The antibody Fv described here covers a broad surface of the bacterial MbtH protein, reaching from the edge of a small sheet across a helix to the loop and short helix beyond. Exposed tryptophans, leucines and methionine make much of this surface hydrophobic, while glutamates line one side and arginines sit at another.

Target sequence: MSTSSSSSEAMYEVVVNQEGQYSIWPVIKALPQGWTKAGKQGSKEFCLEFVSEVWTDMRPLSLRARMESMQSS

Starting Fv: VH: QVQLVQSGAEVKKPGASVKVSCKASGYSFKVHLIHWVRQAPGQGLEWMGYIAPANSNTKYHQNFKDRVTMTRDTSISTAYMELSRLRSDDTAVYYCARGTFLLDRPYLLDYWGQGTTVTVSS VL: DIVMSQSPSSLSASVGDRVTITCKSSQSIYDSGFNKNLLAWYQQKPGKSPKLLIYWGSTRESGVPDRFSGSGSGTDFTLTISSLQPEDFATYYCQQSYYGWTFGQGTKLEIK

Here is the predicted structure of the unmutated complex.
Amino acid sequence: MSTSSSSSEAMYEVVVNQEGQYSIWPVIKALPQGWTKAGKQGSKEFCLEFVSEVWTDMRPLSLRARMESMQSS
Amino acid sequence: QVQLVQSGAEVKKPGASVKVSCKASGYSFKVHLIHWVRQAPGQGLEWMGYIAPANSNTKYHQNFKDRVTMTRDTSISTAYMELSRLRSDDTAVYYCARGTFLLDRPYLLDYWGQGTTVTVSS
Amino acid sequence: DIVMSQSPSSLSASVGDRVTITCKSSQSIYDSGFNKNLLAWYQQKPGKSPKLLIYWGSTRESGVPDRFSGSGSGTDFTLTISSLQPEDFATYYCQQSYYGWTFGQGTKLEIK
């Protein structure tokens, strides 16, 4: 017999900011300014799995642009 | 209590490989990253990479990309780091550490294993 | 990689002293996505693994005594111990997580 325990309120969502950086956040908490939903939610495990799959270049977008503009000076 | 327990000390010859284990307890293994960090004698900490245990996705530092493989066995909550073609300057203590993508604790290494000493000598 | 340089490499101080350790990054580690400096400080005692003290430049980890404080922004950061205790003998590392994970070379604190 398995009963859902209230101790695992565990609904998270994947969020993204203007630098293309991903995080996970509890659905029940207000989302901080500057972050938007990435369109996935579920268990903490599911959200972590999604972030690890989609966020392959972890450089913030502004850093990436700067590094690319400096590559052949 | 979050705990990361690593395998015991290893002595290796140059050219060999070593595989260090890191067994996690006190939390759900698949909901956090496992990072690997090493520390050569008398030197600082050097990040090697991480694995996401949920799907085995990895990120390796360029210095180790050609020689390191990180894996896990979710049935026993254990992560592994294998370093091949060992050199004497790979002599170090190797740590596993727990990480996450939580917005309010981004990219922190909040719990560390006890370390595994790997000695590479002829 | 973003290089993290600490100073001093070592220092000796007495119990009760105020000590300051500095950390400089090769480029800014202020992250506008988080609106935070992605800078952490770790304490490592001899024979032990590192312990997280400070993150976001100035936020103390739970259970860390109030005598530890962090400050700074951009490229220049400081860890201060306001009243040194005997158990604070350790090596201290800064670490950035703005791009990858890079540690400073460490500052060894010896208590006279």

All structures and binding outcomes here are computational estimates, and none has been measured. Antibody residues are marked HC (heavy chain) or LC (light chain) and numbered sequentially along each chain; unmarked residues belong to the target. Each mutant is built on the template, the best design so far, which is at first the starting Fv.

## Mutant 1: HC 31, HC 104 and LC 31

Swapping HC valine 31 to threonine, HC aspartate 104 to asparagine and LC aspartate 31 to phenylalanine is predicted to weaken binding greatly. In the template, HC Val31 rests against Lys44 and Glu45, HC Asp104 lies on Trp25, and LC Asp31 hydrogen-bonds to Gln21. A phenylalanine side chain cannot make that bond, but the mutant has no reliably modelled complex, so the cause remains open.

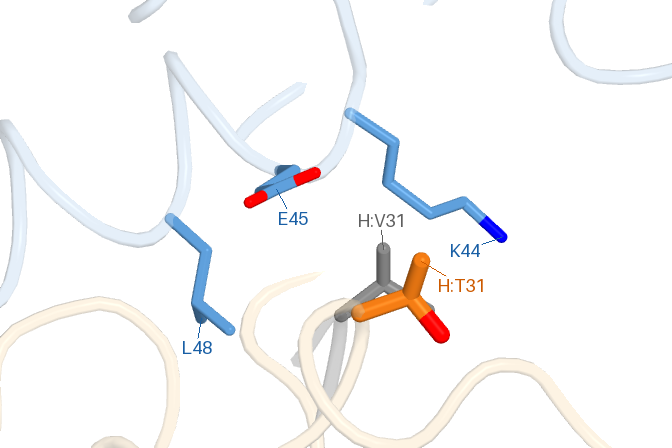
HC valine 31 to threonine beside Lys44, Glu45 and Leu48, with the old side chain gray, the new one orange and target residues blue. Dashes in these pictures mark polar contacts in a single prediction; the text goes by what most predictions agree on, which may be fewer bonds.

## Mutant 2: HC 31, HC 101 and LC 34

The calculation strongly disfavors HC valine 31 to tyrosine combined with HC phenylalanine 101 to tryptophan and LC phenylalanine 34 to leucine. HC Phe101 sits among Leu48, Val51 and Trp55, and LC Phe34 leans on Trp35. The larger HC side chains may crowd the helix, though the mutant's placement is too uncertain to show this.

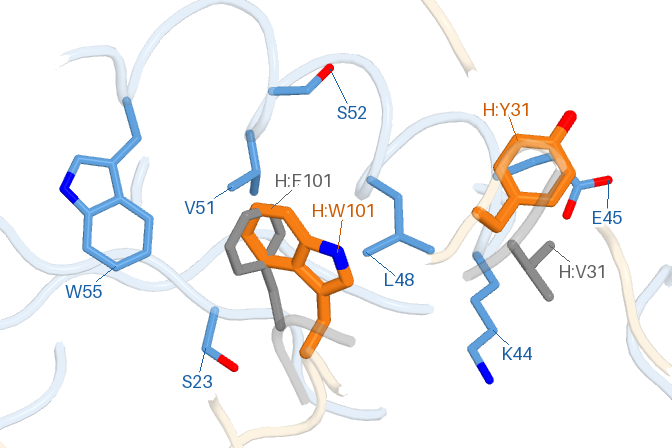
HC phenylalanine 101 to tryptophan and HC valine 31 to tyrosine, with Lys44, Glu45, Leu48, Val51 and Trp55.

## Mutant 3: HC 59 and LC 31

HC lysine 59 to aspartate with LC aspartate 31 to asparagine is expected to reduce affinity. LC Asn31 keeps the hydrogen bond to Gln21. HC Asp59, however, gives up the lysine's bond to the Thr56 backbone and its contact with Met58, and packing along the helix loosens. The HC swap is therefore the likelier cause, although it is not tested alone.

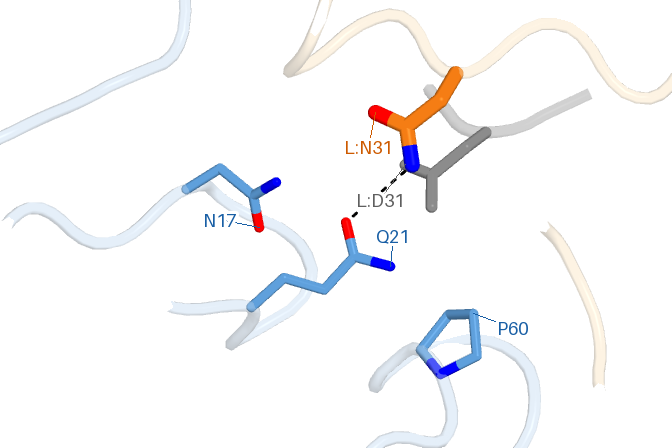
LC aspartate 31 to asparagine near Asn17, Gln21 and Pro60.

## Mutant 4: HC 33, HC 50 and HC 107

Changing HC leucine 33 to glutamate, HC tyrosine 50 to isoleucine and HC tyrosine 107 to phenylalanine is computed to be highly unfavorable. In the template, HC Leu33 meets Leu48, HC Tyr50 grazes Met58, and HC Tyr107 lies against Trp55. Burying a charge beside Leu48 could be costly, but there is no dependable structure to confirm it.

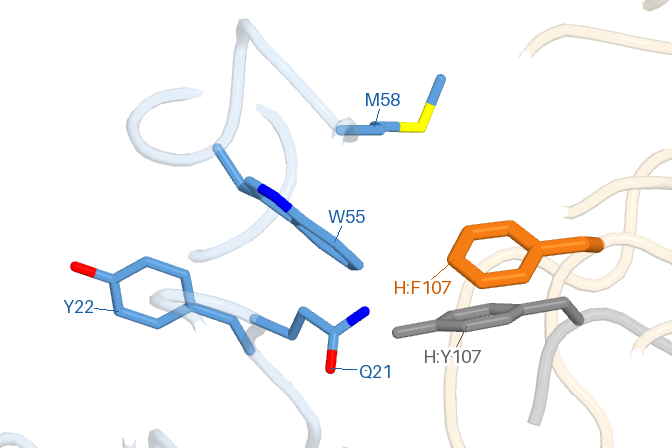
HC tyrosine 107 to phenylalanine among Gln21, Tyr22, Trp55 and Met58.

## Mutant 5: HC 103

HC leucine 103 to proline is expected to hurt. Proline still touches Ser23, Trp25, Pro32 and Trp35, but the backbone hydrogen bond with Ile24 disappears, as do contacts elsewhere with Lys44, Leu48 and Trp35. Proline lacks an amide hydrogen and restricts the backbone, which probably suits a loop running along a strand edge poorly.

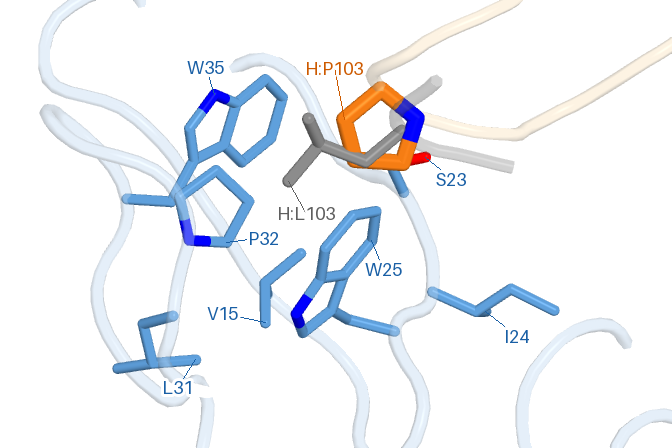
HC leucine 103 to proline against Ser23, Ile24, Trp25, Pro32 and Trp35.

## Mutant 6: HC 31, HC 99 and HC 103

Together, HC valine 31 to serine, HC glycine 99 to methionine and HC leucine 103 to phenylalanine are predicted to strengthen binding. HC Ser31 touches Leu48 instead of Lys44 and Glu45, and HC Met99 reaches Met58 where glycine makes no lasting contact. HC Phe103 sets a ring against Trp25, Pro32 and Trp35, and its backbone bond moves from Ile24 to Ser23.

Added hydrophobic packing plausibly outweighs the losses, which include the salt bridge from HC Lys30 to Glu45, but no single swap can take the credit. All three enter the template, and several neighboring contacts shift with them.

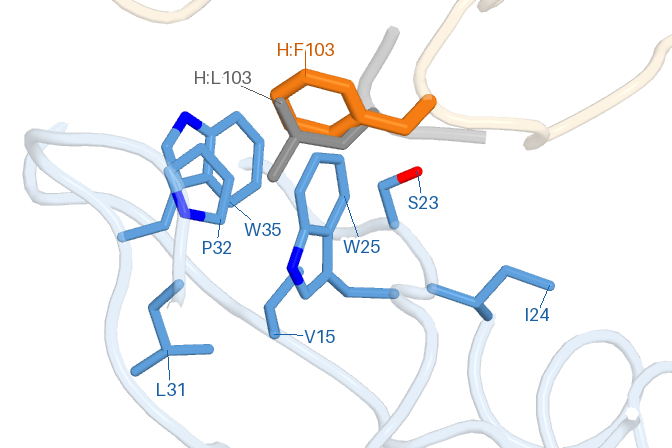
HC leucine 103 to phenylalanine beside Ser23, Trp25, Pro32 and Trp35.

## Mutant 7: HC 101, LC 98 and LC 99

A mutant combining HC phenylalanine 101 to threonine, LC tyrosine 98 to methionine and LC tyrosine 99 to isoleucine is disfavored by the calculation. HC Thr101 keeps a backbone bond to Ser23 but loses the ring's packing against Val51, Ser52, Trp55 and Met58. LC Met98 lets go of Pro60, and LC Ile99 of Arg59. Each swap sheds contact, so any may contribute.

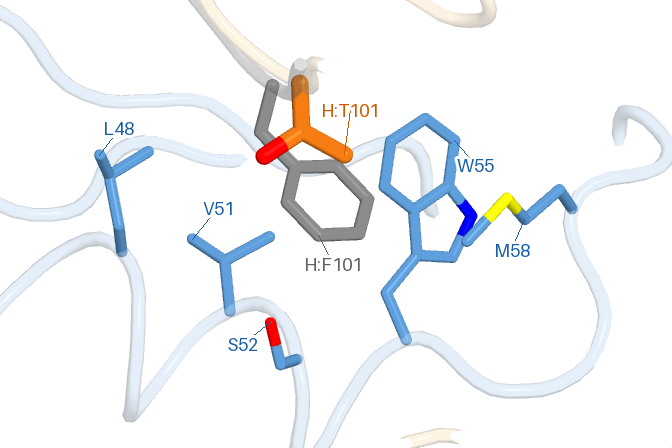
HC phenylalanine 101 to threonine facing Val51, Ser52, Trp55 and Met58.

## Mutant 8: HC 103

HC phenylalanine 103 to glycine is predicted to weaken binding. The backbone bond to Ser23 survives, but packing against Ser23, Trp25, Pro32 and Trp35 vanishes. This suggests that the position needs a side chain to cover the tryptophan patch, in addition to its backbone bond.

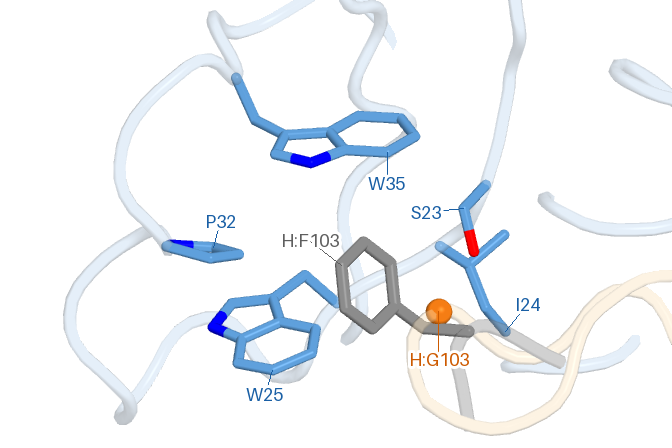
HC phenylalanine 103 to glycine, with Ser23, Trp25, Pro32 and Trp35.

## Mutant 9: HC 28 and HC 54

Swapping HC serine 28 to asparagine and HC alanine 54 to histidine is expected to reduce affinity. HC Asn28 keeps its contact with Glu45 and adds a hydrogen bond; HC His54 does the same with Glu53 and also reaches Glu49. These gains do not explain the outcome. In general, exposed hydrogen bonds may be worth little because they replace bonds to water.

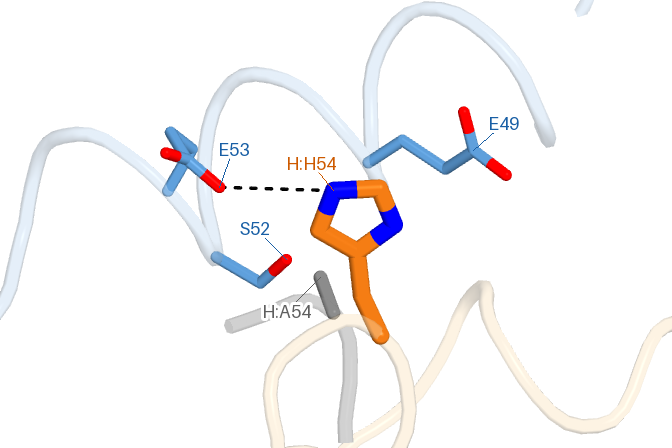
HC alanine 54 to histidine near Glu49, Ser52 and Glu53.

## Mutant 10: LC 98

LC tyrosine 98 to arginine is computed to be unfavorable. The tyrosine lies across Pro60 and Leu63, whereas arginine only brushes Pro60, and neighboring LC Tyr99 loses touch with Arg59. A flat ring probably suits this nonpolar spot better than a flexible cation, especially with Arg66 nearby.

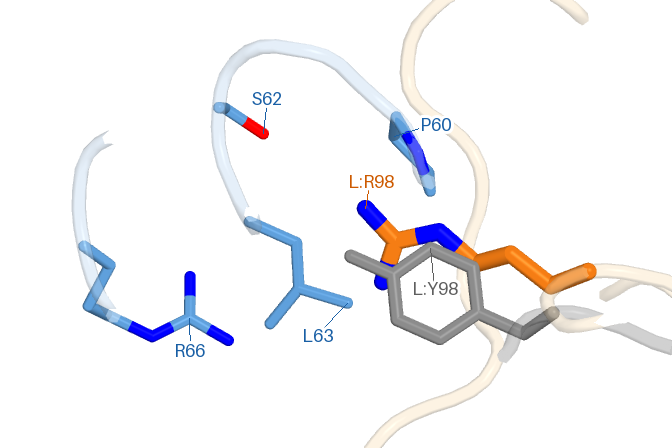
LC tyrosine 98 to arginine beside Pro60, Leu63 and Arg66.

## Mutant 11: HC 59 and LC 99

HC lysine 59 to threonine with LC tyrosine 99 to tryptophan leaves predicted binding about unchanged, and the template stays. By now HC Lys59 only skims Thr56, as does its replacement. LC Trp99 holds Arg59 and Leu63 but loses Met67, so the larger ring appears to add little.

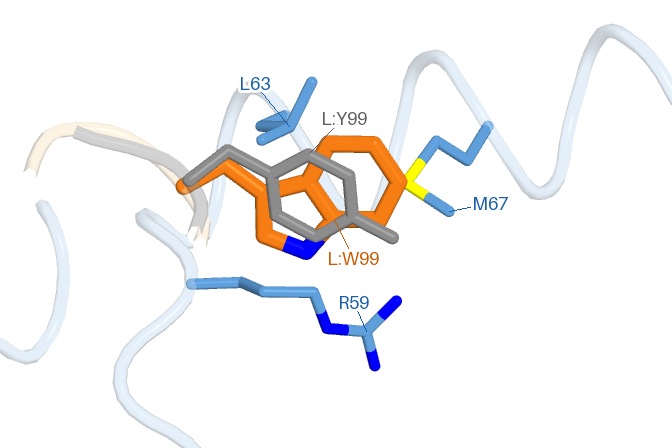
LC tyrosine 99 to tryptophan against Arg59, Leu63 and Met67.

## Mutant 12: HC 101

The calculation disfavors HC phenylalanine 101 to proline. Proline touches only Leu48, losing both the backbone bond to Ser23 and the packing against Val51, Ser52, Trp55 and Met58. Either loss could account for the result.

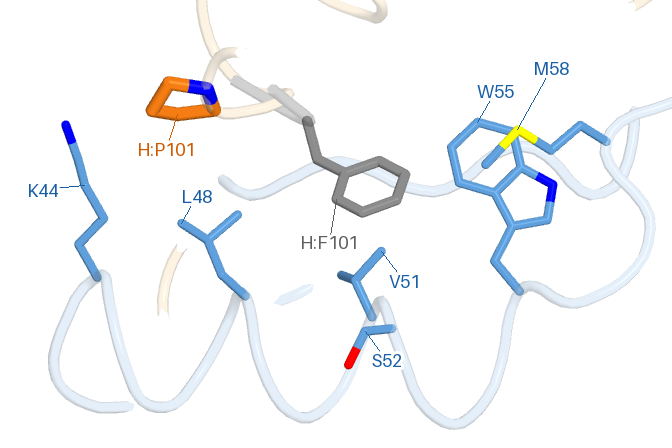
HC phenylalanine 101 to proline among Leu48, Val51, Trp55 and Met58.

## Mutant 13: HC 101

HC phenylalanine 101 to methionine is expected to hurt. Methionine preserves the Ser23 bond and the contacts with Val51 and Trp55, but trades Ser52 and Met58 for Leu48. Because the backbone bond remains, this mutant points to side-chain shape: a flexible hydrophobic chain seems unable to replace the rigid ring.

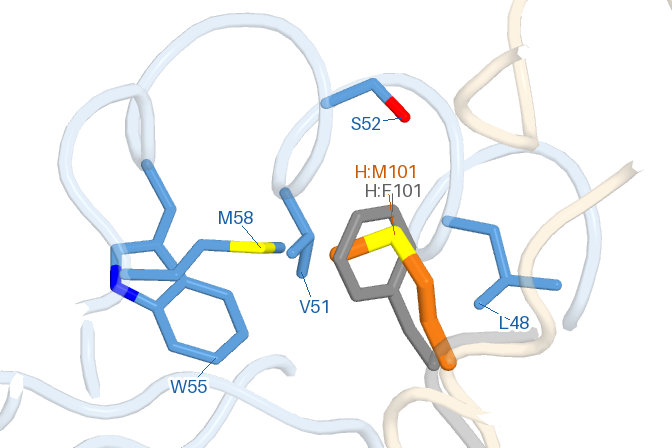
HC phenylalanine 101 to methionine, with Leu48, Val51, Ser52, Trp55 and Met58.

## Mutant 14: LC 99

LC tyrosine 99 to aspartate is expected to enhance affinity. Aspartate keeps the contact with Leu63 and gives up Arg59 and Met67. Elsewhere, HC Tyr107 gains contact with Met58, and LC Ser32 hydrogen-bonds to Glu19. The negative charge may complement the nearby arginines, but no salt bridge appears, so the benefit could equally be indirect. The swap joins the template.

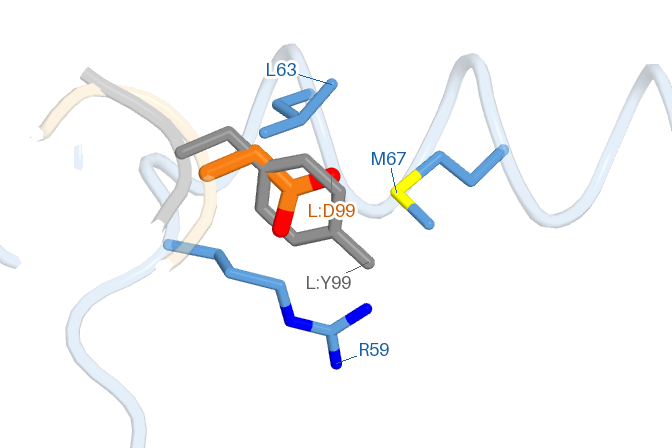
LC tyrosine 99 to aspartate near Arg59, Leu63 and Met67.

## Mutant 15: HC 55

Changing HC asparagine 55 to aspartate is predicted to weaken binding. Asparagine hydrogen-bonds to the Glu53 backbone, whereas aspartate merely touches that residue. HC Leu33 and HC Tyr107 also lose Met58, and the latter loses its bond to Gln21. The likely reason is that aspartate lacks the amide donor and brings a negative charge to an acidic surface.

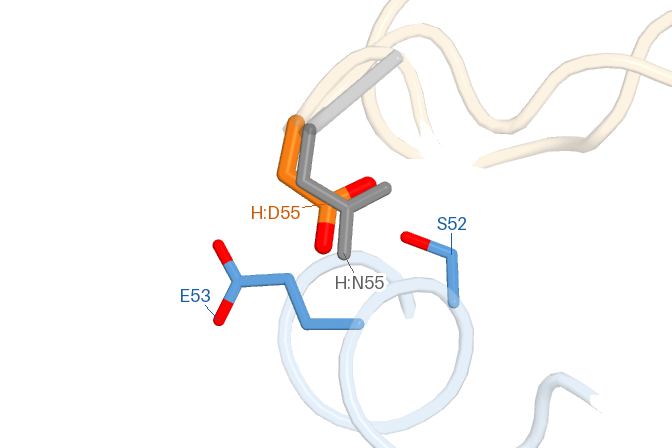
HC asparagine 55 to aspartate beside Ser52 and Glu53.

## Mutant 16: HC 107 and LC 34

HC tyrosine 107 to isoleucine with LC phenylalanine 34 to tryptophan is favored by the calculation. HC Ile107 stays on Trp55 but drops the tyrosine's contacts with Gln21 and Met58. LC Trp34 stays on Trp35 and also leaves Gln21. The contacts alone do not explain the gain, though the broader indole may cover Trp35 better. Both swaps pass into the template, their separate effects unknown.

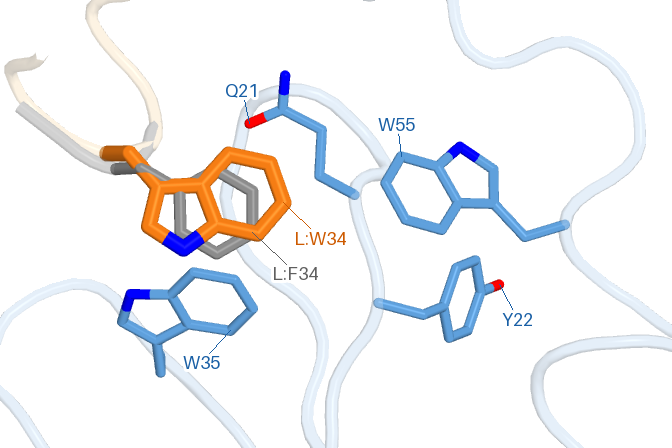
LC phenylalanine 34 to tryptophan among Gln21, Tyr22, Trp35 and Trp55.

## Mutant 17: HC 31 and HC 101

Pairing HC serine 31 to tyrosine with HC phenylalanine 101 to isoleucine is expected to reduce affinity sharply. HC Tyr31 spreads beyond Leu48 onto Glu45 and Glu49, while HC Ser28 and HC Lys30 lose contacts with that helix. HC Ile101 touches only Leu48, without the Ser23 bond or the ring's packing around Trp55. The tyrosine may displace its neighbors and so compound the loss of the phenylalanine.

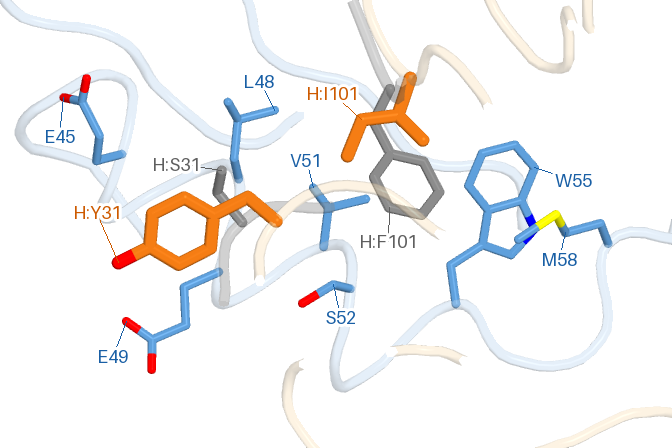
HC phenylalanine 101 to isoleucine and HC serine 31 to tyrosine, with Glu45, Leu48, Glu49, Trp55 and Met58.

## Mutant 18: HC 99 and HC 103

HC methionine 99 to phenylalanine with HC phenylalanine 103 to leucine is computed to be unfavorable. Both positions keep their partners. Neighboring residues gain contact with Leu48 and Ile24, while HC Lys30 loses its backbone bond to Ser52. Leucine may cover the tryptophan patch less fully, or a ring may fit poorly against Met58; this mutant cannot separate the two.

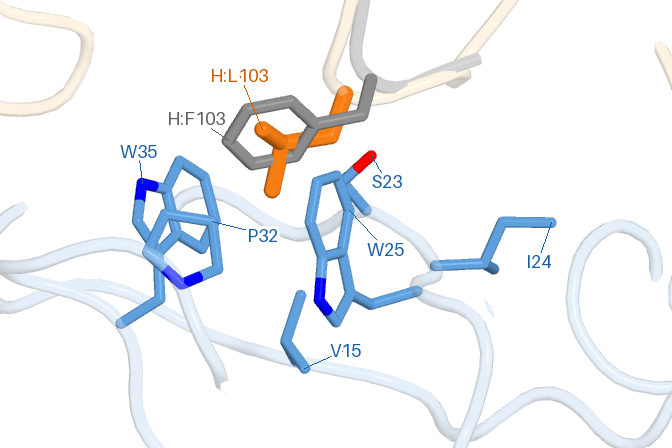
HC phenylalanine 103 to leucine against Ser23, Trp25, Pro32 and Trp35.

## The resulting design

Mutant 16 is the best design overall and is predicted to bind far more strongly than the starting Fv. It carries HC Ser31, HC Met99, HC Phe103, HC Ile107, LC Trp34 and LC Asp99.

Final Fv: VH: QVQLVQSGAEVKKPGASVKVSCKASGYSFKSHLIHWVRQAPGQGLEWMGYIAPANSNTKYHQNFKDRVTMTRDTSISTAYMELSRLRSDDTAVYYCARMTFLFDRPILLDYWGQGTTVTVSS VL: DIVMSQSPSSLSASVGDRVTITCKSSQSIYDSGWNKNLLAWYQQKPGKSPKLLIYWGSTRESGVPDRFSGSGSGTDFTLTISSLQPEDFATYYCQQSYDGWTFGQGTKLEIK

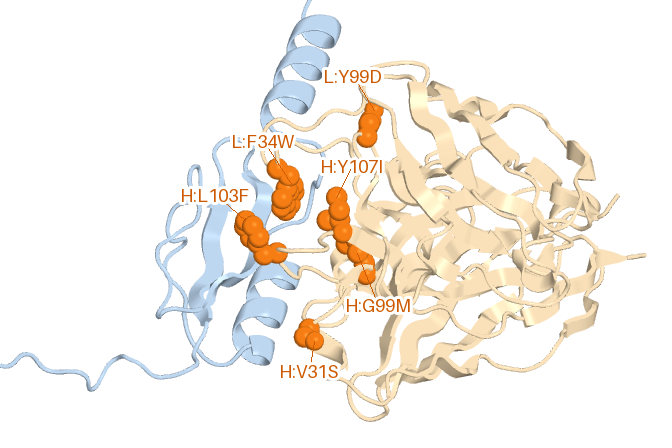
The whole final complex, with the target pale blue, the Fv pale orange and side chains that differ from the start as orange spheres.

Against this target, the predictions favor a hydrophobic third HC loop whose backbone bonds to the strand edge at Ser23. They prefer phenylalanine at HC 101, against Val51, Trp55 and Met58, and a large nonpolar side chain such as phenylalanine at HC 103, over Trp25, Pro32 and Trp35. HC Met99 on Met58, HC Ile107 on Trp55, LC Trp34 on Trp35 and the small HC Ser31 by Leu48 are favored too, though only as parts of combined swaps. At the rim, the preferences are an amide at HC 55 for the Glu53 backbone, tyrosine at LC 98 over Pro60 and Leu63, and aspartate at LC 99.

The predictions argue against replacing HC Phe101, placing proline or glycine at HC 103, and bringing like charges together, as with aspartate at HC 55 or arginine at LC 98. Extra hydrogen bonds to the exposed glutamates are not in themselves a sign of better predicted binding.